Student: The target is a helix-turn-helix transcriptional regulator from Phascolarctobacterium.

Target sequence: MDKERTLMAQLIGEYIVSTRRDKHIRQYALAARADIPQRTLRTLEKGEVDISVYQLSRIVRALDEDMQSFWEELQKDMKVRE

Starting nanobody, numbered sequentially along the chain: EVQLVESGGGLVQPGGSLRLSCAASGFKFRIASMSWVRQAPGKGLEWVATINGFGDDIDYVDSVKGRFTISRDNAKKSLYLQMNSLRAEDTAVYYCAKVIRVNRQILSRGQGTLVTVSS

Folding the sequences together gives this model.
Amino acid sequence: MDKERTLMAQLIGEYIVSTRRDKHIRQYALAARADIPQRTLRTLEKGEVDISVYQLSRIVRALDEDMQSFWEELQKDMKVRE
Amino acid sequence: EVQLVESGGGLVQPGGSLRLSCAASGFKFRIASMSWVRQAPGKGLEWVATINGFGDDIDYVDSVKGRFTISRDNAKKSLYLQMNSLRAEDTAVYYCAKVIRVNRQILSRGQGTLVTVSS
């Protein structure tokens, strides 16, 4: 029932951590760029909470990425579940 | 579409070596965490090794430590497993897998390559 929601939260967290590390952005710096509390970013990165569309858009922009590319990557892993 | 194609399996004597390769396409390989998992005949999947996108966070199951080395080449979008000092119990189908690093959950895997270690 909530497997898809849990997977989505985990994939979003994985994407955020991997992308910011690839670009050499520390967690606190990303939180500052996205104008969200660092503790909020930490829980999002762990996949522990759902992200709002607004929070996601701020983070993706702060990573200098675009939402279309982000969603395309996410959907590749969500479709495995048919 | 995520695609993972394993190669390099074969028949080898105990104490021998093999190098497995995995060609990846259809996703951002550079940032993805990757694992090797294996399945011995009649058994379930066993996790073997995991490497993060940067190559700086690597872990192995205890039974292969010191004998197997996972590596990756992000420019070639390839994952590798160097297997040395092979034993009969290493006989399995080896799968390359895209995973969630924190829990090793398999997101995608290939069809596998058979490794047989036999006298």

All the structures and binding outcomes here are computed predictions, not measurements.

What does I100L+V102I do to the binder?

Tutor: It ranks higher and becomes the parent sequence. In CDR3, I100 rests against the target's L11, whereas leucine also reaches Q10 and E14, so its shape may suit this helix better. Binder residue 102 makes only light contact before and after, and L107 gains a backbone hydrogen bond to target K79.

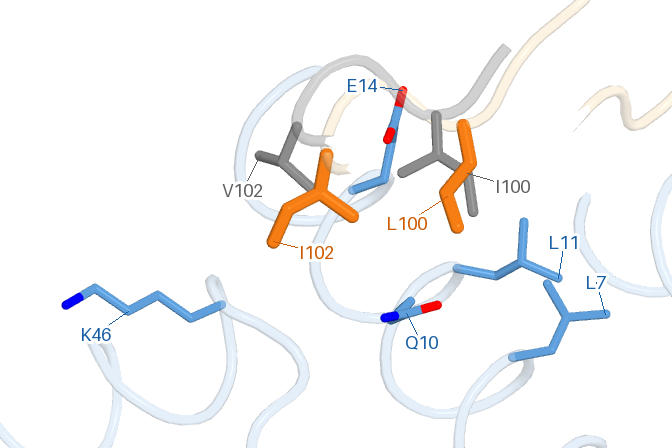
I100L+V102I near target Q10, L11 and E14, with old side chains gray, new ones orange and target residues blue. Dashes in these pictures mark polar contacts in a single prediction; some don't hold up in repeat predictions, and the text doesn't count them.

Student: What about K28R+S33L?

Tutor: That is a predicted loss. In CDR1, R28 keeps lysine's salt bridge to target E65, adding another to E73 and a hydrogen bond to T19. L33, like serine, only grazes target E14. Meanwhile, binder R30 and F54 lose packing against target D22 and S18, respectively, which may outweigh the new bonds.

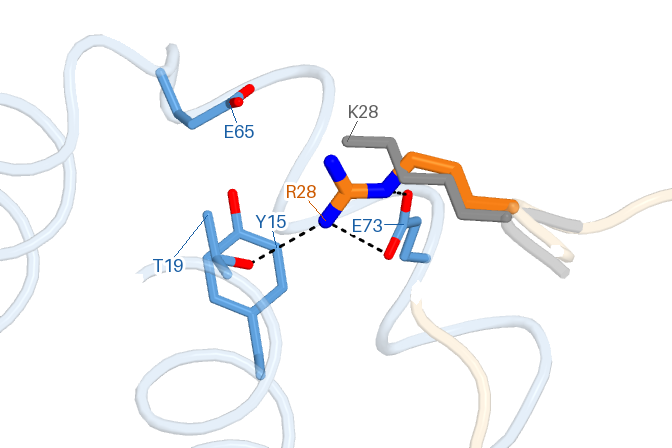
K28R beside target T19, E65 and E73.

Student: And K28Y+N103Q?

Tutor: By the model, it is far less likely to bind. Tyrosine removes the charge that pairs with target E65, while binder N103 has only a faint contact with target Q10 to lose. The variant cannot be placed reliably, so there are no new contacts to explain the drop.

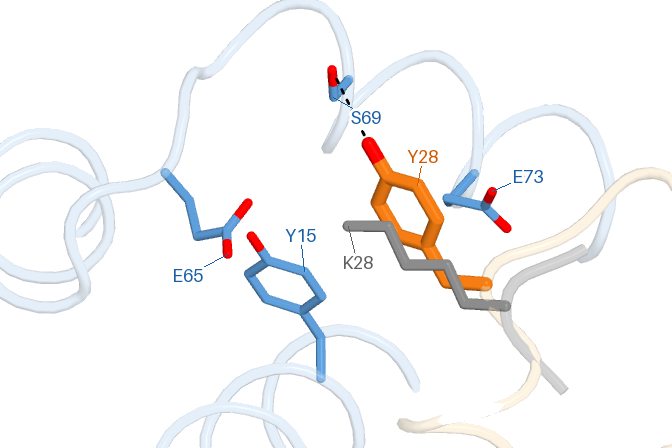
K28Y with target Y15, E65 and E73.

Student: How does K28R+Q105D fare?

Tutor: It ranks about level, so the parent sequence stays. R28 bonds to target T19 and E73 and lies against Y15, but gives up the E65 bridge. D105 loses glutamine's light touch on target L7. Since arginine is tolerated here, S33L may account for the loss with K28R+S33L, though neither mutation is tested alone.

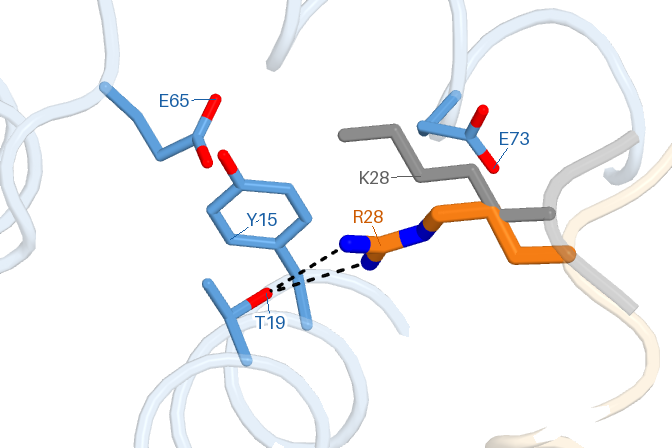
K28R among target Y15, T19, E65 and E73.

Student: What happens with R101Q+Q105L?

Tutor: A predicted gain, and both mutations carry forward. Binder residue 101 holds target E14 through a backbone hydrogen bond, which glutamine preserves. L105 brushes target L7 much as Q105 does, and the binder's bond to target K79 disappears. These contacts don't explain the improvement.

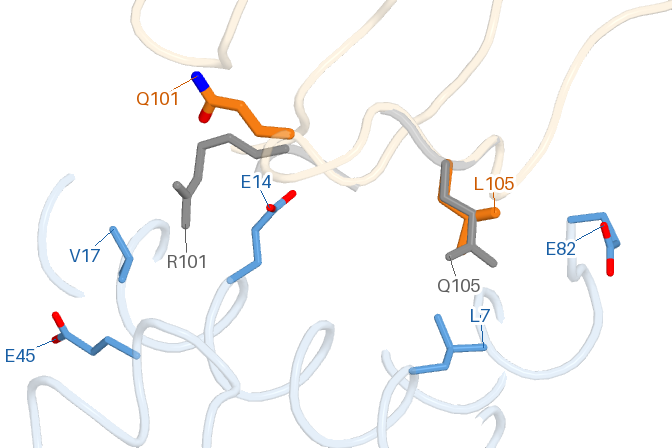
R101Q+Q105L near target L7 and E14.

Student: And S33A+G53P?

Tutor: This variant ranks higher and is the new parent sequence. A33 gives up serine's faint contact with target E14, while P53, in CDR2, just reaches target S18, which glycine does not. Elsewhere, binder I31 settles against target Y15, and I102 gains a backbone hydrogen bond to target E14. Proline restricts the backbone and may help seat the loops, but either mutation could be responsible.

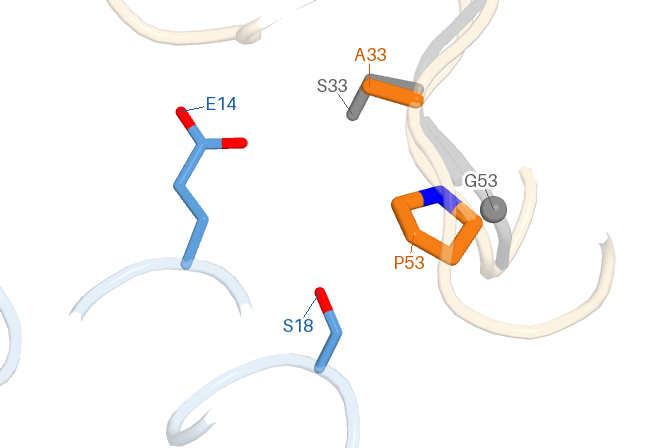
S33A+G53P with target E14 and S18.

Student: What comes of N52Q+N103Y?

Tutor: A large predicted loss. Y103 turns a light touch on target Q10 into real packing and hydrogen-bonds to the backbone of target K46. However, Q52 loses asparagine's slight contact with target R21, and the binder sheds packing at target Y15, S18 and K76. The local gain may come at the expense of the wider fit.

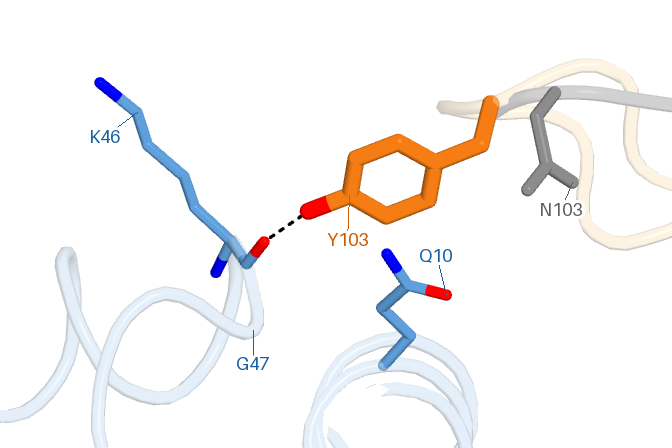
N103Y beside target Q10, K46 and G47.

Student: How about F27D+N52E?

Tutor: It ranks far lower. E52 forms a salt bridge with target R21, but D27 loses phenylalanine's light contacts with target E73 and K76. Nearby, binder V2 and G26 let go of K76, and K28 stops resting on E73. Perhaps F27 supports the shape of CDR1 in a way that a small, charged residue cannot.

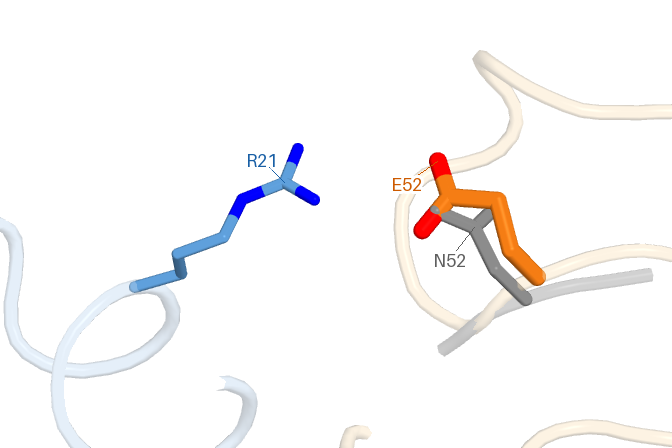
N52E next to target R21.

Student: What does F54N+L100H do?

Tutor: The model finds it much less likely to bind, and the pose shifts. The binder's F54 ring lies across target S18, R21 and D22, whereas asparagine makes no lasting contact. H100 keeps target E14 and bonds to the backbone of E45, but loses leucine's packing against Q10 and L11. Both mutations replace hydrophobic side chains with polar ones, which plausibly unseats the binder.

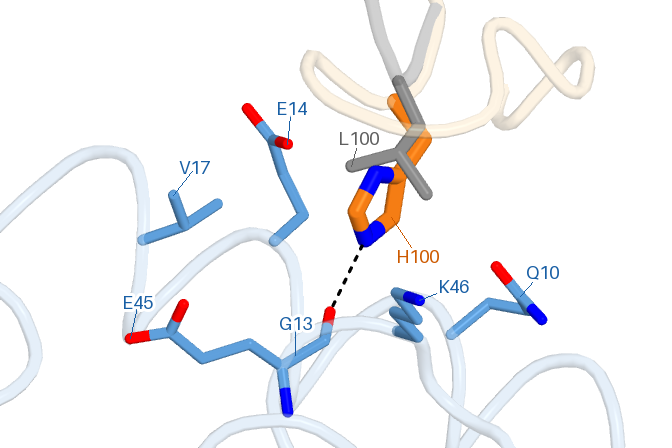
L100H near target Q10, E14 and E45, with the old binder laid onto the new pose.

Student: And F27M+N52S?

Tutor: It ranks below the parent sequence. M27 still skims target K76 but no longer E73, and S52 loses the slight contact with target R21. Such small differences explain little, so the original residues may matter more for loop shape.

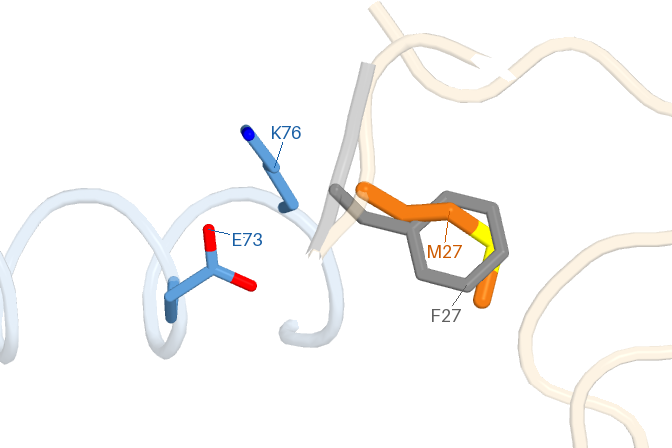
F27M with target E73 and K76.

Student: Where does F54Y+Q101R land?

Tutor: Far lower in the ranking. Y54 stays against target R21 and D22, but trades packing at S18 for a hydrogen bond to its backbone. R101 keeps its backbone bond to target E14 and adds a salt bridge, while binder I102 loses its own bond to E14. The new polar contacts may disturb a better arrangement, though the two mutations' effects can't be separated.

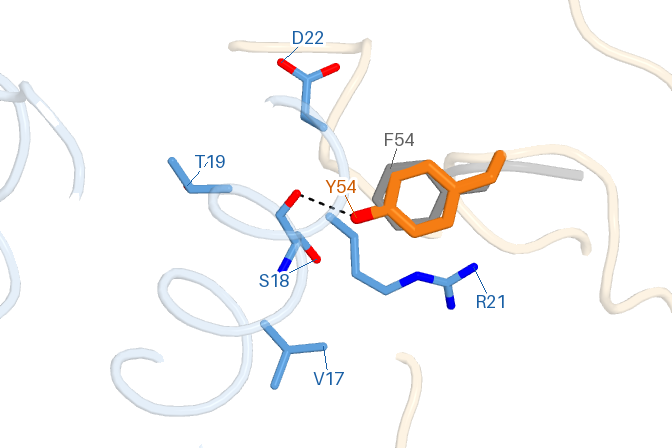
F54Y beside target S18, R21 and D22.

Student: What about G26E+I31Y?

Tutor: That variant is less likely to bind, by the model. E26 retains glycine's backbone hydrogen bond to target K76. Y31 keeps isoleucine's contacts with target S18 and D22, adding packing at T19 and a hydrogen bond to D22, but it no longer rests on Y15. The smaller isoleucine may fit this spot better, or losing glycine's flexibility may hurt.

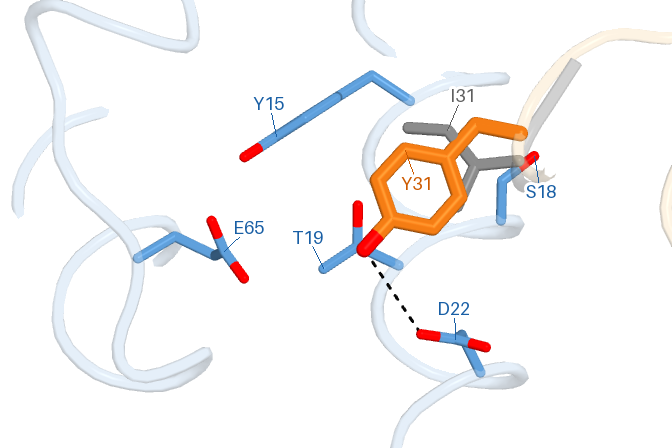
I31Y among target Y15, S18, T19 and D22.

Student: How does L100N+Q101N compare?

Tutor: The predicted loss is large. Leucine's packing against target Q10, L11 and E14 gives way to glancing contacts, and N101 lacks glutamine's backbone bond to E14. Binder I102 takes over leucine's patch, but I31 loses its bond to target S18 and its packing against D22. Asparagine is close to leucine in shape but polar, which suggests that position 100 needs a hydrophobic surface.

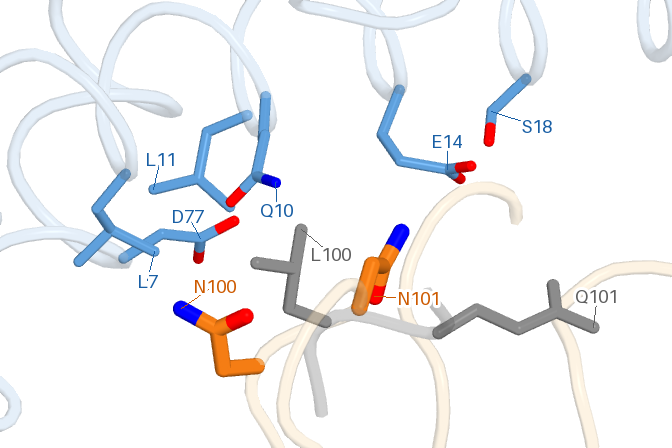
L100N+Q101N near target Q10, L11, E14 and S18.

Student: And I102Y+L105N?

Tutor: It ranks lower. Y102 preserves isoleucine's backbone bond to target E14, while N105 loses leucine's light contact with target L7, and binder V2 comes away from target K76. Those losses may contribute, but the contacts offer no clear cause.

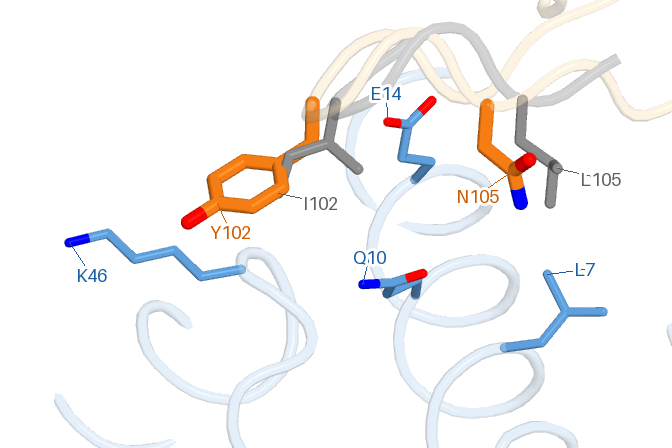
I102Y+L105N with target L7, Q10, E14 and K46.

Student: What happens with G26Y+K28P?

Tutor: The ranking is essentially unchanged, and neither mutation is kept. Y26 maintains the backbone bond to target K76, so glycine isn't required there. P28 still leans on target E73 but cannot form lysine's salt bridge with E65, suggesting that the bridge is dispensable in this setting.

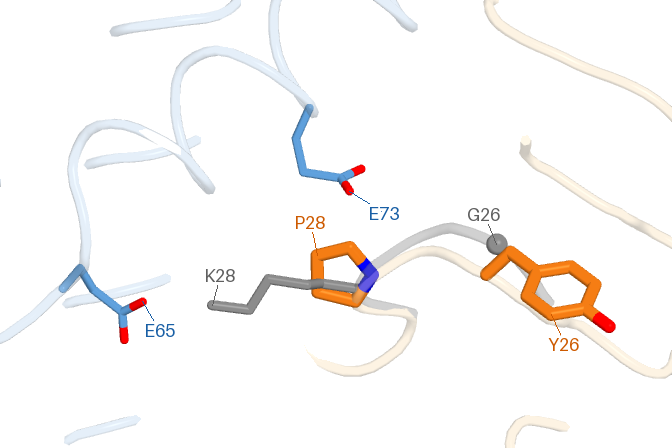
G26Y+K28P with target E65 and E73.

Student: And L100I+L105E?

Tutor: A predicted loss. I100 sits against target L7 and Q10, giving up leucine's packing at L11 and E14, while E105 loses the light contact with target L7. This agrees with the first variant in suggesting a preference for leucine at 100, although a second mutation accompanies it both times.

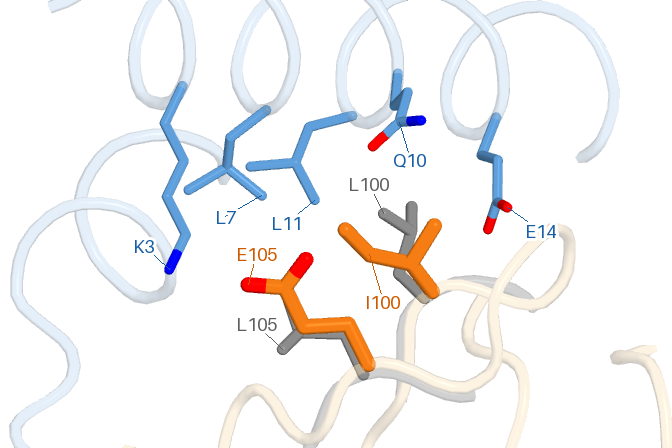
L100I+L105E near target L7, Q10, L11 and E14.

Student: Which design is best overall?

Tutor: The one carrying S33A+G53P+L105's Q105L change together with I100L+R101Q+V102I. It ranks far higher than the start, and its interface is predicted with confidence.

Final sequence: EVQLVESGGGLVQPGGSLRLSCAASGFKFRIAAMSWVRQAPGKGLEWVATINPFGDDIDYVDSVKGRFTISRDNAKKSLYLQMNSLRAEDTAVYYCAKVLQINRLILSRGQGTLVTVSS

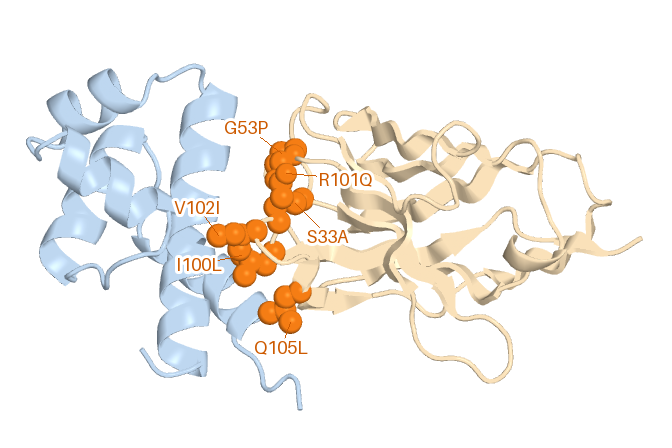
The whole final complex, with the target pale blue, the binder pale orange and side chains that differ from the start as orange spheres.

Student: What does this target want from a binder?

Tutor: The predictions favor hydrophobic side chains along the target's helical stretch from Q10 to D22: leucine at binder position 100 against Q10, L11 and E14, isoleucine at 31 against Y15, S18 and D22, and phenylalanine at 54 against S18, R21 and D22. Binder L107 adds packing at target L11 and D77, as does V2 at target K76.

Around these, binder R30, D56 and K98 pair with the opposite charges of target D22, R21 and D77, though no variant tests them. Binder positions 26, 101 and 102 contribute backbone hydrogen bonds, and 28 tolerates several side chains that rest on target E73. The model also favors the binder pairs A33 with P53 and Q101 with L105.

The predictions argue against polar replacements at 54 and 100, and against disturbing F27 or N52, although these are only changed alongside other mutations. They also give little reason to add a hydrogen bond or salt bridge when existing packing or backbone bonds are lost in exchange.